How does an antibody grip a surface made largely of loops, where prolines and other greasy side chains lie among acidic groups and exposed backbone? That was the problem posed by this site on mycothiol acetyltransferase. Covering nonpolar atoms is generally favorable, but each polar group that loses its water needs a new partner.

The target sequence: MSGLLVRRAEPADFPTVARLTVAAYEADGQLKGETGYAPVLADVATRAETGEVLVAADEVTGEVVGAVTFVLPGTPYAELAGPGEAEFRMLAVDPAAQGRGAGAALVGACVARATELGCSAVVICVRSGLAPVARRLYARLGFVRAPEKDWTPLPGVELLGLRLDLTPPA

The starting antibody Fv: VH: EVQLVESGGGLVQPGGSLRLSCEASEIKISLYRMNWVRQAPGKGLEWVSIIQIDGYTSYADSVKGRFTISRDNSKNTMYLQMNSLRAEDTAVYYCARNEGNSYLEFWGQGTLVTVSS VL: QSVLTQPPSVSAAPGQKVTISCSGSSSKFRYSRISWYQQLPGTAPKLLIYDNNYRPSGIPDRFSGSKSGTSATLGITGLQTGDEADYYCGTYDKKIGGIVFGGGTKLTVL

Computed backbone of the complex, before any changes:
Amino acid sequence: MSGLLVRRAEPADFPTVARLTVAAYEADGQLKGETGYAPVLADVATRAETGEVLVAADEVTGEVVGAVTFVLPGTPYAELAGPGEAEFRMLAVDPAAQGRGAGAALVGACVARATELGCSAVVICVRSGLAPVARRLYARLGFVRAPEKDWTPLPGVELLGLRLDLTPPA
Amino acid sequence: EVQLVESGGGLVQPGGSLRLSCEASEIKISLYRMNWVRQAPGKGLEWVSIIQIDGYTSYADSVKGRFTISRDNSKNTMYLQMNSLRAEDTAVYYCARNEGNSYLEFWGQGTLVTVSS
Amino acid sequence: QSVLTQPPSVSAAPGQKVTISCSGSSSKFRYSRISWYQQLPGTAPKLLIYDNNYRPSGIPDRFSGSKSGTSATLGITGLQTGDEADYYCGTYDKKIGGIVFGGGTKLTVL
Repeated sequence: MSGLLVRRAEPADFPTVARLTVAAYEADGQLKGETGYAPVLADVATRAETGEVLVAADEVTGEVVGAVTFVLPGTPYAELAGPGEAEFRMLAVDPAAQGRGAGAALVGACVARATELGCSAVVICVRSGLAPVARRLYARLGFVRAPEKDWTPLPGVELLGLRLDLTPPA
Repeated sequence: EVQLVESGGGLVQPGGSLRLSCEASEIKISLYRMNWVRQAPGKGLEWVSIIQIDGYTSYADSVKGRFTISRDNSKNTMYLQMNSLRAEDTAVYYCARNEGNSYLEFWGQGTLVTVSS
Repeated sequence: QSVLTQPPSVSAAPGQKVTISCSGSSSKFRYSRISWYQQLPGTAPKLLIYDNNYRPSGIPDRFSGSKSGTSATLGITGLQTGDEADYYCGTYDKKIGGIVFGGGTKLTVL
């Protein structure tokens, strides 16, 4: 068992969430040549005002080891979600805490939240050629390619869309 | 209600410069992709420039090297600096806000730039 | 590089139906998310349809969007003289990181 609790982030968590999110993106090579994106990742307070920031915390020590931002259409951080869909972004696990299932726990919480809200799907994107662990996790959880959600925010930053359908087949 | 108000248009000679402003209300522009779109008299819409949330900028080929998009988050204002203006830059210039990554929901009313001798 | 092609004009009488097409030159057009904009004379563009077929709040259901693998269509039923405008399709273009527009279609209501 992971020994992790997934909960909503509180203001006391924000410095840790900022640090681990930037660190996780740096460790995965996602920040090379993009000096303007680290401040976006670090601005947790603004994300928490307009979306739901979730953390994975050690049940015994309270240490926060991962975070994710869950958003709905029409809010500032929603990039992909259309009507009836939910989206999560900025999934990050502290590089020092890999192997505890924090990523799976956070994604599971986003899926559960979307289900609770009656959403028809969860949509995300992953950077092409990066994040092999996260991509394997998404595949195991049933996310499939959604090519219509692909986009390129910057030259050389190609994001591939993925979708988990929450609506039962007819 | 979200409002986008452009200003700074006017008459300018070829080779001249002009700076357009787009002031936003009810939103923080730092949270959105912001665009300039222009429309020459009797012509269609032409995308001109975007500033991304992280500050990265890109431009249509027709204006690259001459136009610079920027923003001042403390004034909640986006700018378009237009240098080395040409007759073909004559247009109404609109600012527009992306929703997510796929469409432009909010538009200003536009400001007219006329480049003429 | 998305190039969106629209007819330059269409016309129909009040009360009729009209459709406006938007076709892409790319084999990936079937994955594009298409938006539609109305521009009444002397005004700024206004969003009518996004993500192929969704209406923003305040857009009446007589405006509709659909998309096939090769073209997108704006439909207007119960045509009114106030619908006389220019209509533009638009889509996200990965190369520029922004929206590109079709050439526009002038709708005349006769």

All structures and binding outcomes here were predicted from computer models of the complex, and none was measured. Numbering runs sequentially along each chain, not by an antibody scheme, and residues without a heavy-chain or light-chain label belong to the target.

The first variant changed heavy-chain Y to W at position 32 and N to F at position 101. The tyrosine, in CDR-H1, had rested on P76. The asparagine, in CDR-H3, had touched W151 and made a backbone-to-backbone hydrogen bond with E79. Predicted affinity increased greatly, and both mutations were kept. The tryptophan reached T75 as well as P76, while the phenylalanine preserved the old contacts and added L80 and K149. Elsewhere, heavy-chain E99 and light-chain R33 gained hydrogen bonds to the backbone of G74 and L80, respectively, though some other contacts lapsed. Burying more nonpolar surface probably helped, but the mutations' effects could not be separated.

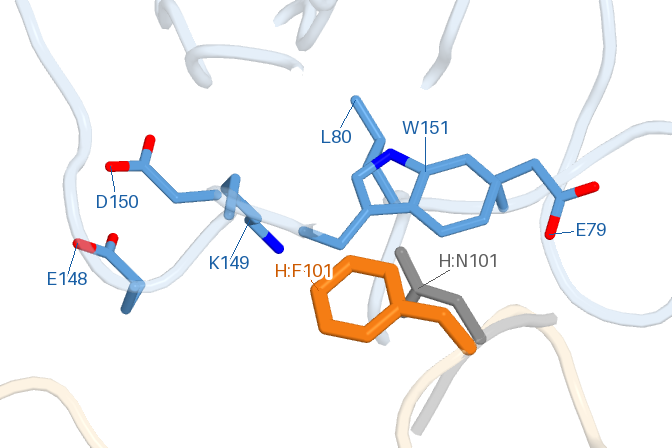
Heavy-chain N to F at position 101, with the old side chain in gray, the new one in orange, and target residues including E79, L80, K149 and W151 in blue. Dashes in these pictures mark polar contacts in a single prediction; the text goes by what most predictions agree on, which may be fewer bonds.

Building on that design, the next variant combined heavy-chain G to D at position 100 with light-chain Y to D at position 31. The glycine had grazed A78 and E79, and the tyrosine had lain against P147 and E148. Predicted affinity decreased sharply. Neither aspartate held a lasting contact, the antibody shifted, and the bonds to G74 and L80 disappeared. New negative charges near E79 and E148 were plausibly repelled.

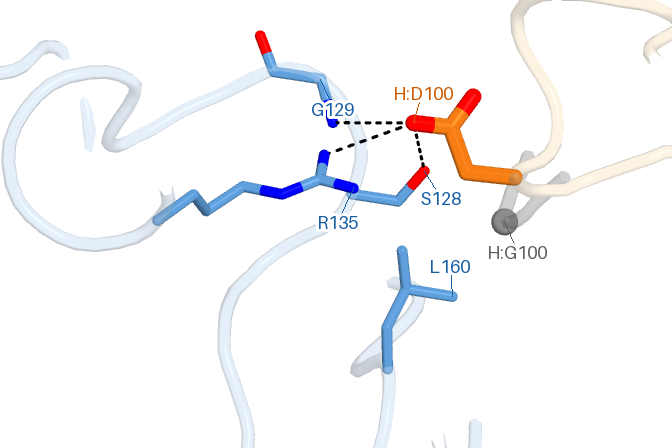
Heavy-chain G to D at position 100, with the old binder laid onto the new pose and target S128, G129, R135 and L160 drawn.

Light-chain Y to H at position 92 altered a CDR-L3 residue that touched W151 and hydrogen-bonded to the T152 backbone. Predicted affinity was essentially unchanged, and the mutation was set aside. Histidine made the same contacts, suggesting that a smaller polar ring could do the same job.

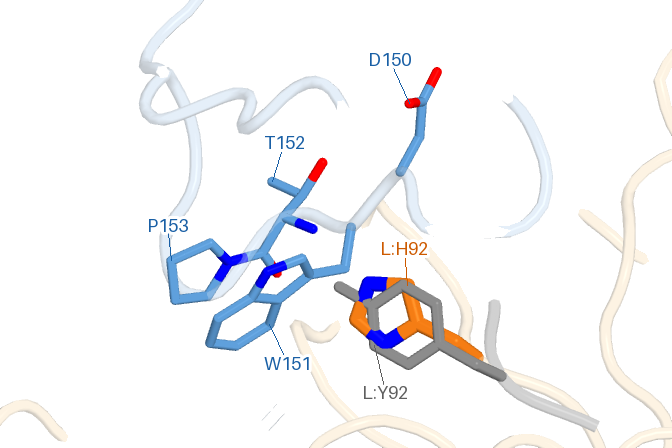
Light-chain Y to H at position 92, beside target W151 and T152.

Another variant paired heavy-chain Y to H at position 56 with light-chain R to H at position 33. The tyrosine had covered L154 and P155. The arginine had bonded to the L80 backbone and touched E148, despite the nearby positive charge of K149. A large decrease in predicted affinity followed. The model could not place the antibody reliably, so any explanation was tentative, but histidine may have been too short to replace the arginine.

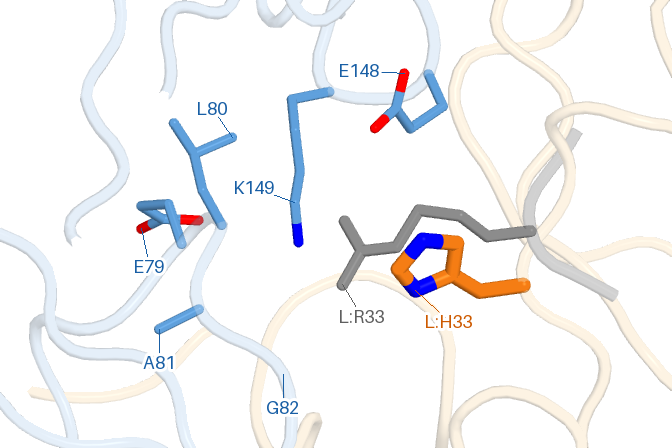
Light-chain R to H at position 33, with target L80, E148 and K149.

Next came light-chain Y to F at position 31 and D to P at position 51. The tyrosine had contacted P147 and E148, while the aspartate, in CDR-L2, only brushed G82 and P83. Predicted affinity decreased steeply, leaving no trustworthy binding geometry. Proline might have distorted its loop, although loss of the tyrosine hydroxyl could also have mattered.

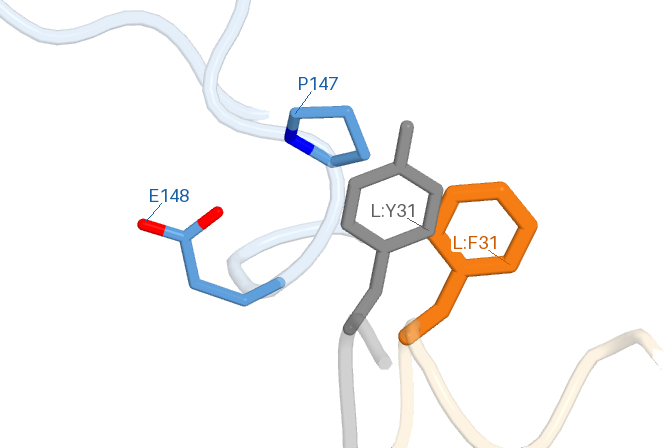
Light-chain Y to F at position 31, laid onto the earlier design's pose beside target P147 and E148.

Light-chain I to V at position 99 trimmed a CDR-L3 residue with no persistent target contact. Predicted affinity stayed about level, and isoleucine was retained. Valine did not engage the target either, which probably explained the indifference.

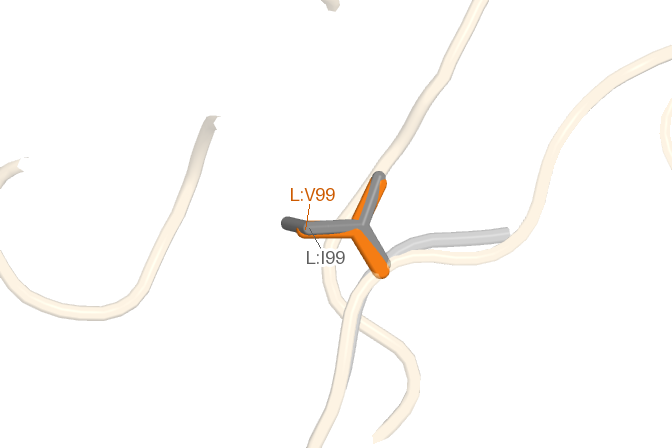
Light-chain I to V at position 99, with no target residue close enough to draw.

Heavy-chain L to H at position 31 was tried with light-chain Y to H at position 54. The leucine had sat against T46 and P76, and the tyrosine against P83. This pair decreased predicted affinity. Both histidines kept those partners, so the contacts alone did not explain the loss. Perhaps the more polar histidine ring was a poorer cover for proline.

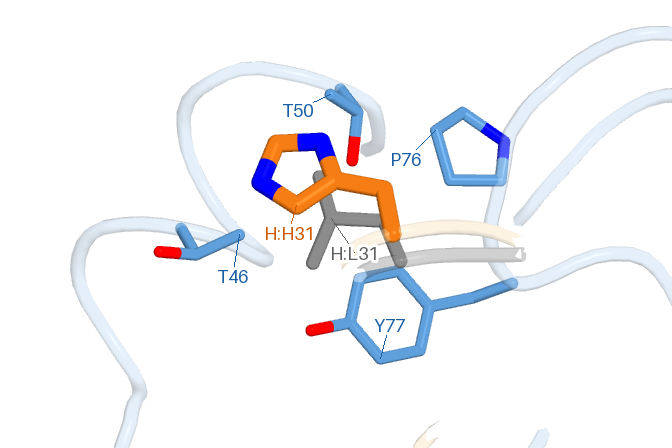
Heavy-chain L to H at position 31, near target T46, P76 and Y77.

Within CDR-L3, light-chain Y to K at position 92 accompanied G to L at position 97. The tyrosine had engaged W151 and the T152 backbone, while the glycine had scarcely reached T152. Predicted affinity decreased. Leucine found P153, L154 and P155, but lysine held no stable contact, and heavy-chain F101 lost its hold on E79 and L80. The added packing apparently could not repay those losses.

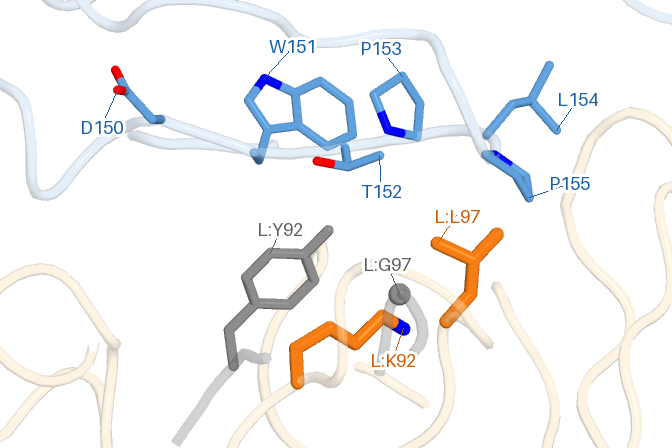
Light-chain G to L at position 97 and Y to K at position 92, along target D150 through P155.

In CDR-L2, light-chain D to V at position 51 was combined with Y to I at position 54. The aspartate had skimmed G82 and P83, and the tyrosine had leaned on P83. The decrease in predicted affinity was large, and no dependable complex emerged. Branched aliphatic side chains may have disturbed the loop or matched the proline less well than a flat ring did.

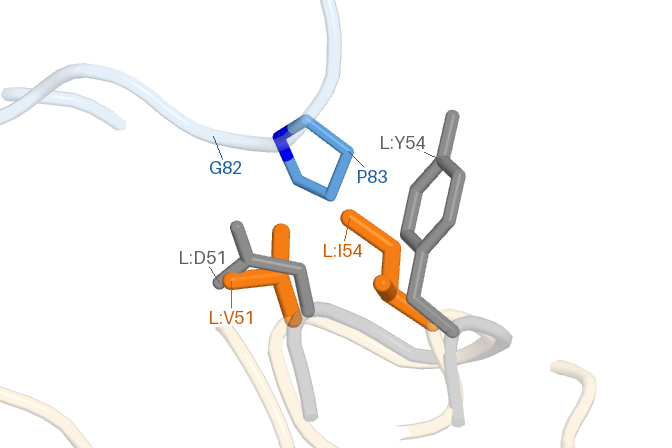
Light-chain D to V at position 51 and Y to I at position 54, laid onto the earlier design's pose near target G82 and P83.

A heavy-chain variant carried W to Y at position 32 and D to E at position 54. The tryptophan had covered T75 and P76, and the aspartate had touched G36 and Y37 near the like-charged E34. Predicted affinity hardly moved, so neither mutation was adopted. Tyrosine retained only P76, and glutamate only Y37. This hinted that heavy-chain F101 had mattered more in the earlier gain, though the glutamate could have masked a cost.

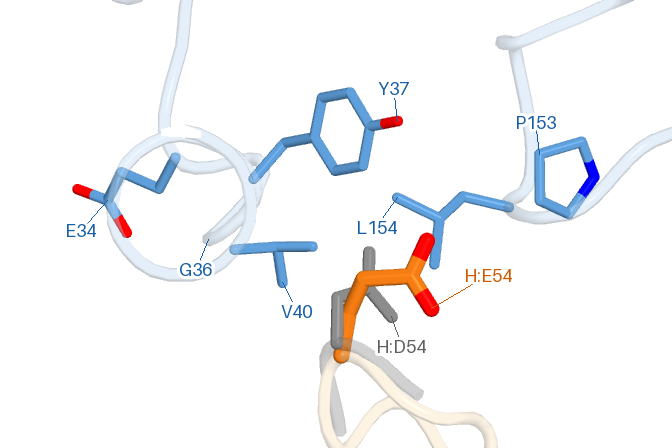
Heavy-chain D to E at position 54, near target E34, G36 and Y37.

Light-chain R to L at position 33 was then made alone, replacing the CDR-L1 arginine that bonded to the L80 backbone and touched E148. Predicted affinity decreased greatly, and the antibody's placement became uncertain. A leucine side chain cannot donate a hydrogen bond, so arginine's long polar reach was probably worth more than any repulsion from K149.

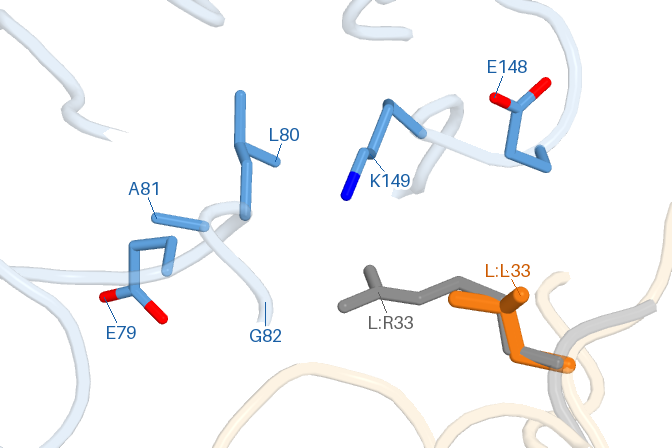
Light-chain R to L at position 33, laid onto the earlier design's pose near target L80, E148 and K149.

Heavy-chain R to G at position 33 came together with light-chain R to W at position 33. The heavy-chain arginine had formed a salt bridge with E79 and lain against W151, while its light-chain counterpart had engaged L80 and E148. Predicted affinity showed a steep decrease, with no reliable arrangement to inspect. Removing positive charges and hydrogen-bond donors from an acidic neighborhood was a likely cause.

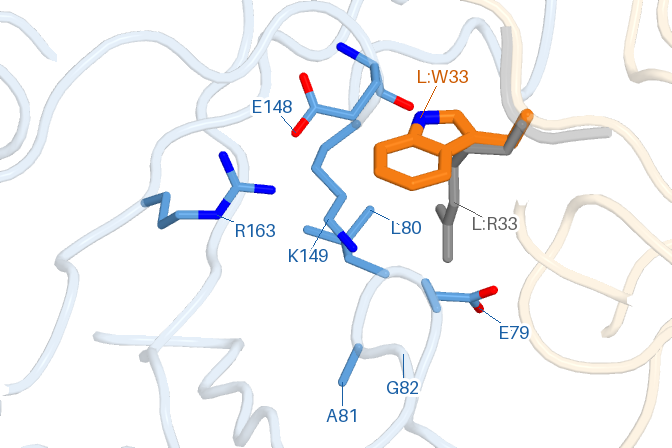
Light-chain R to W at position 33, laid onto the earlier design's pose near target E79, L80 and E148.

The next variant joined heavy-chain Q to L at position 52 with light-chain Y to H at position 92. The glutamine, in CDR-H2, had only glanced off P153, and the tyrosine had contacted W151 and T152. Predicted affinity increased, making this the best design so far. Leucine settled against P153 and L154, while histidine touched W151 and T152 and kept the backbone bond. Because the histidine alone had been neutral, the gain probably came from matching leucine to a nonpolar patch, though the two may have cooperated.

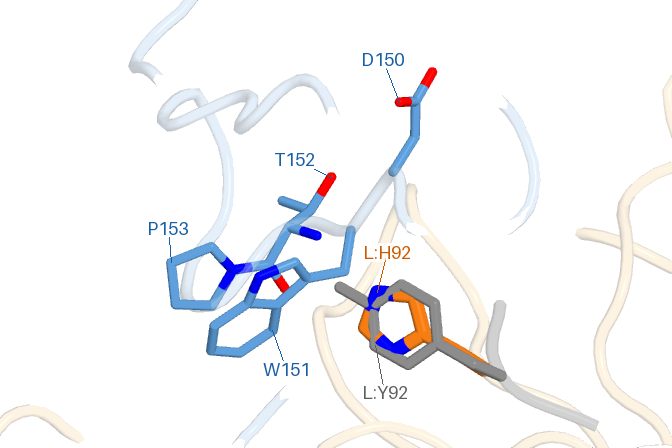
Light-chain Y to H at position 92, with target D150 through P153.

On this new background, heavy-chain E to W at position 99 was paired with light-chain H to N at position 92. The glutamate by then made only slight contact with G74, whereas the histidine held W151 and T152. Predicted affinity decreased substantially. Tryptophan rested on G74, but asparagine lost the backbone bond and most of the packing, and heavy-chain F101 parted from L80 and K149. Either the added bulk or the missing ring could have loosened the interface.

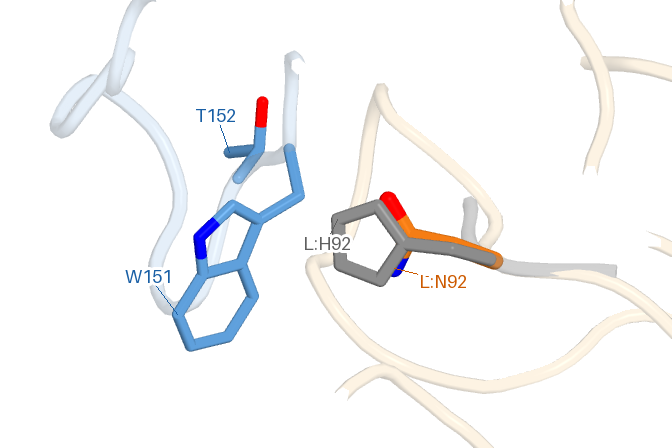
Light-chain H to N at position 92, beside target W151 and T152.

Heavy-chain Y to S at position 56 shrank a CDR-H2 residue that lay against L154. The result was an increase in predicted affinity, and serine was carried forward. It still touched L154, so the contacts offered no clear reason, beyond suggesting that the large ring was unnecessary there.

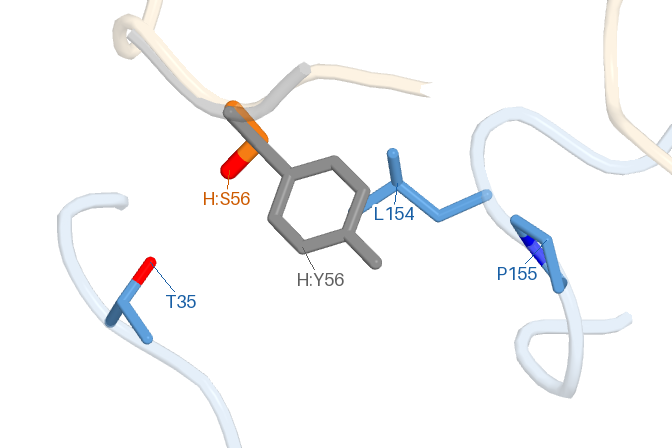
Heavy-chain Y to S at position 56, near target T35, L154 and P155.

Heavy-chain G to Y at position 100 was tested with light-chain R to H at position 33. The glycine had lightly touched A78 and E79, and the arginine had bonded to the L80 backbone. Against the best design so far, predicted affinity decreased sharply, and the model found no convincing fit. Crowding by tyrosine, loss of the arginine's bond, or both may have been responsible.

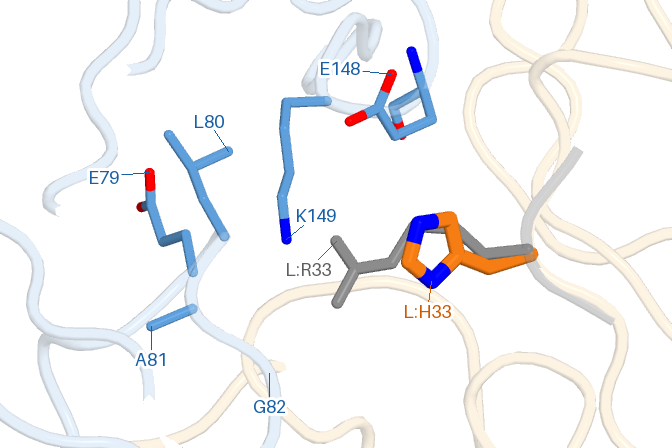
Light-chain R to H at position 33, laid onto the earlier design's pose near target L80 and K149.

The best design overall carried heavy-chain W32, L52, S56 and F101 together with light-chain H92, and its predicted affinity was far above that of the start.

Its sequence: VH: EVQLVESGGGLVQPGGSLRLSCEASEIKISLWRMNWVRQAPGKGLEWVSIILIDGSTSYADSVKGRFTISRDNSKNTMYLQMNSLRAEDTAVYYCARNEGFSYLEFWGQGTLVTVSS VL: QSVLTQPPSVSAAPGQKVTISCSGSSSKFRYSRISWYQQLPGTAPKLLIYDNNYRPSGIPDRFSGSKSGTSATLGITGLQTGDEADYYCGTHDKKIGGIVFGGGTKLTVL

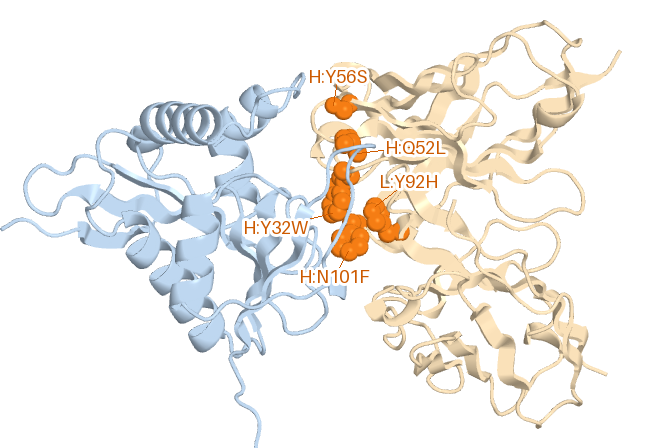
The whole final complex, with the target in pale blue, the binder in pale orange and side chains that differ from the start as orange spheres.

The predictions favored a binder that bridged the target loops around E79 and W151. An aromatic ring at heavy-chain 101 reached both L80 and W151, while arginine at heavy-chain 33 paired with E79 and leaned on W151. Exposed backbone was best served by arginine at light-chain 33, for L80, and by a hydrogen-bonding ring, histidine or tyrosine, at light-chain 92, for T152.

Around that center, the models preferred nonpolar or aromatic cover for the prolines: heavy-chain L31 and W32 on P76, heavy-chain L52 on P153, and light-chain Y31 on P147 and light-chain Y50 and Y54 on P83. A small serine suited heavy-chain 56. The clearest thing to avoid was replacing light-chain R33, since every variant that did so lost much predicted affinity. Paired mutations also argued, less directly, against adding acids near E79 and E148, enlarging heavy-chain G100, replacing light-chain D51, or giving up the ring at light-chain 92.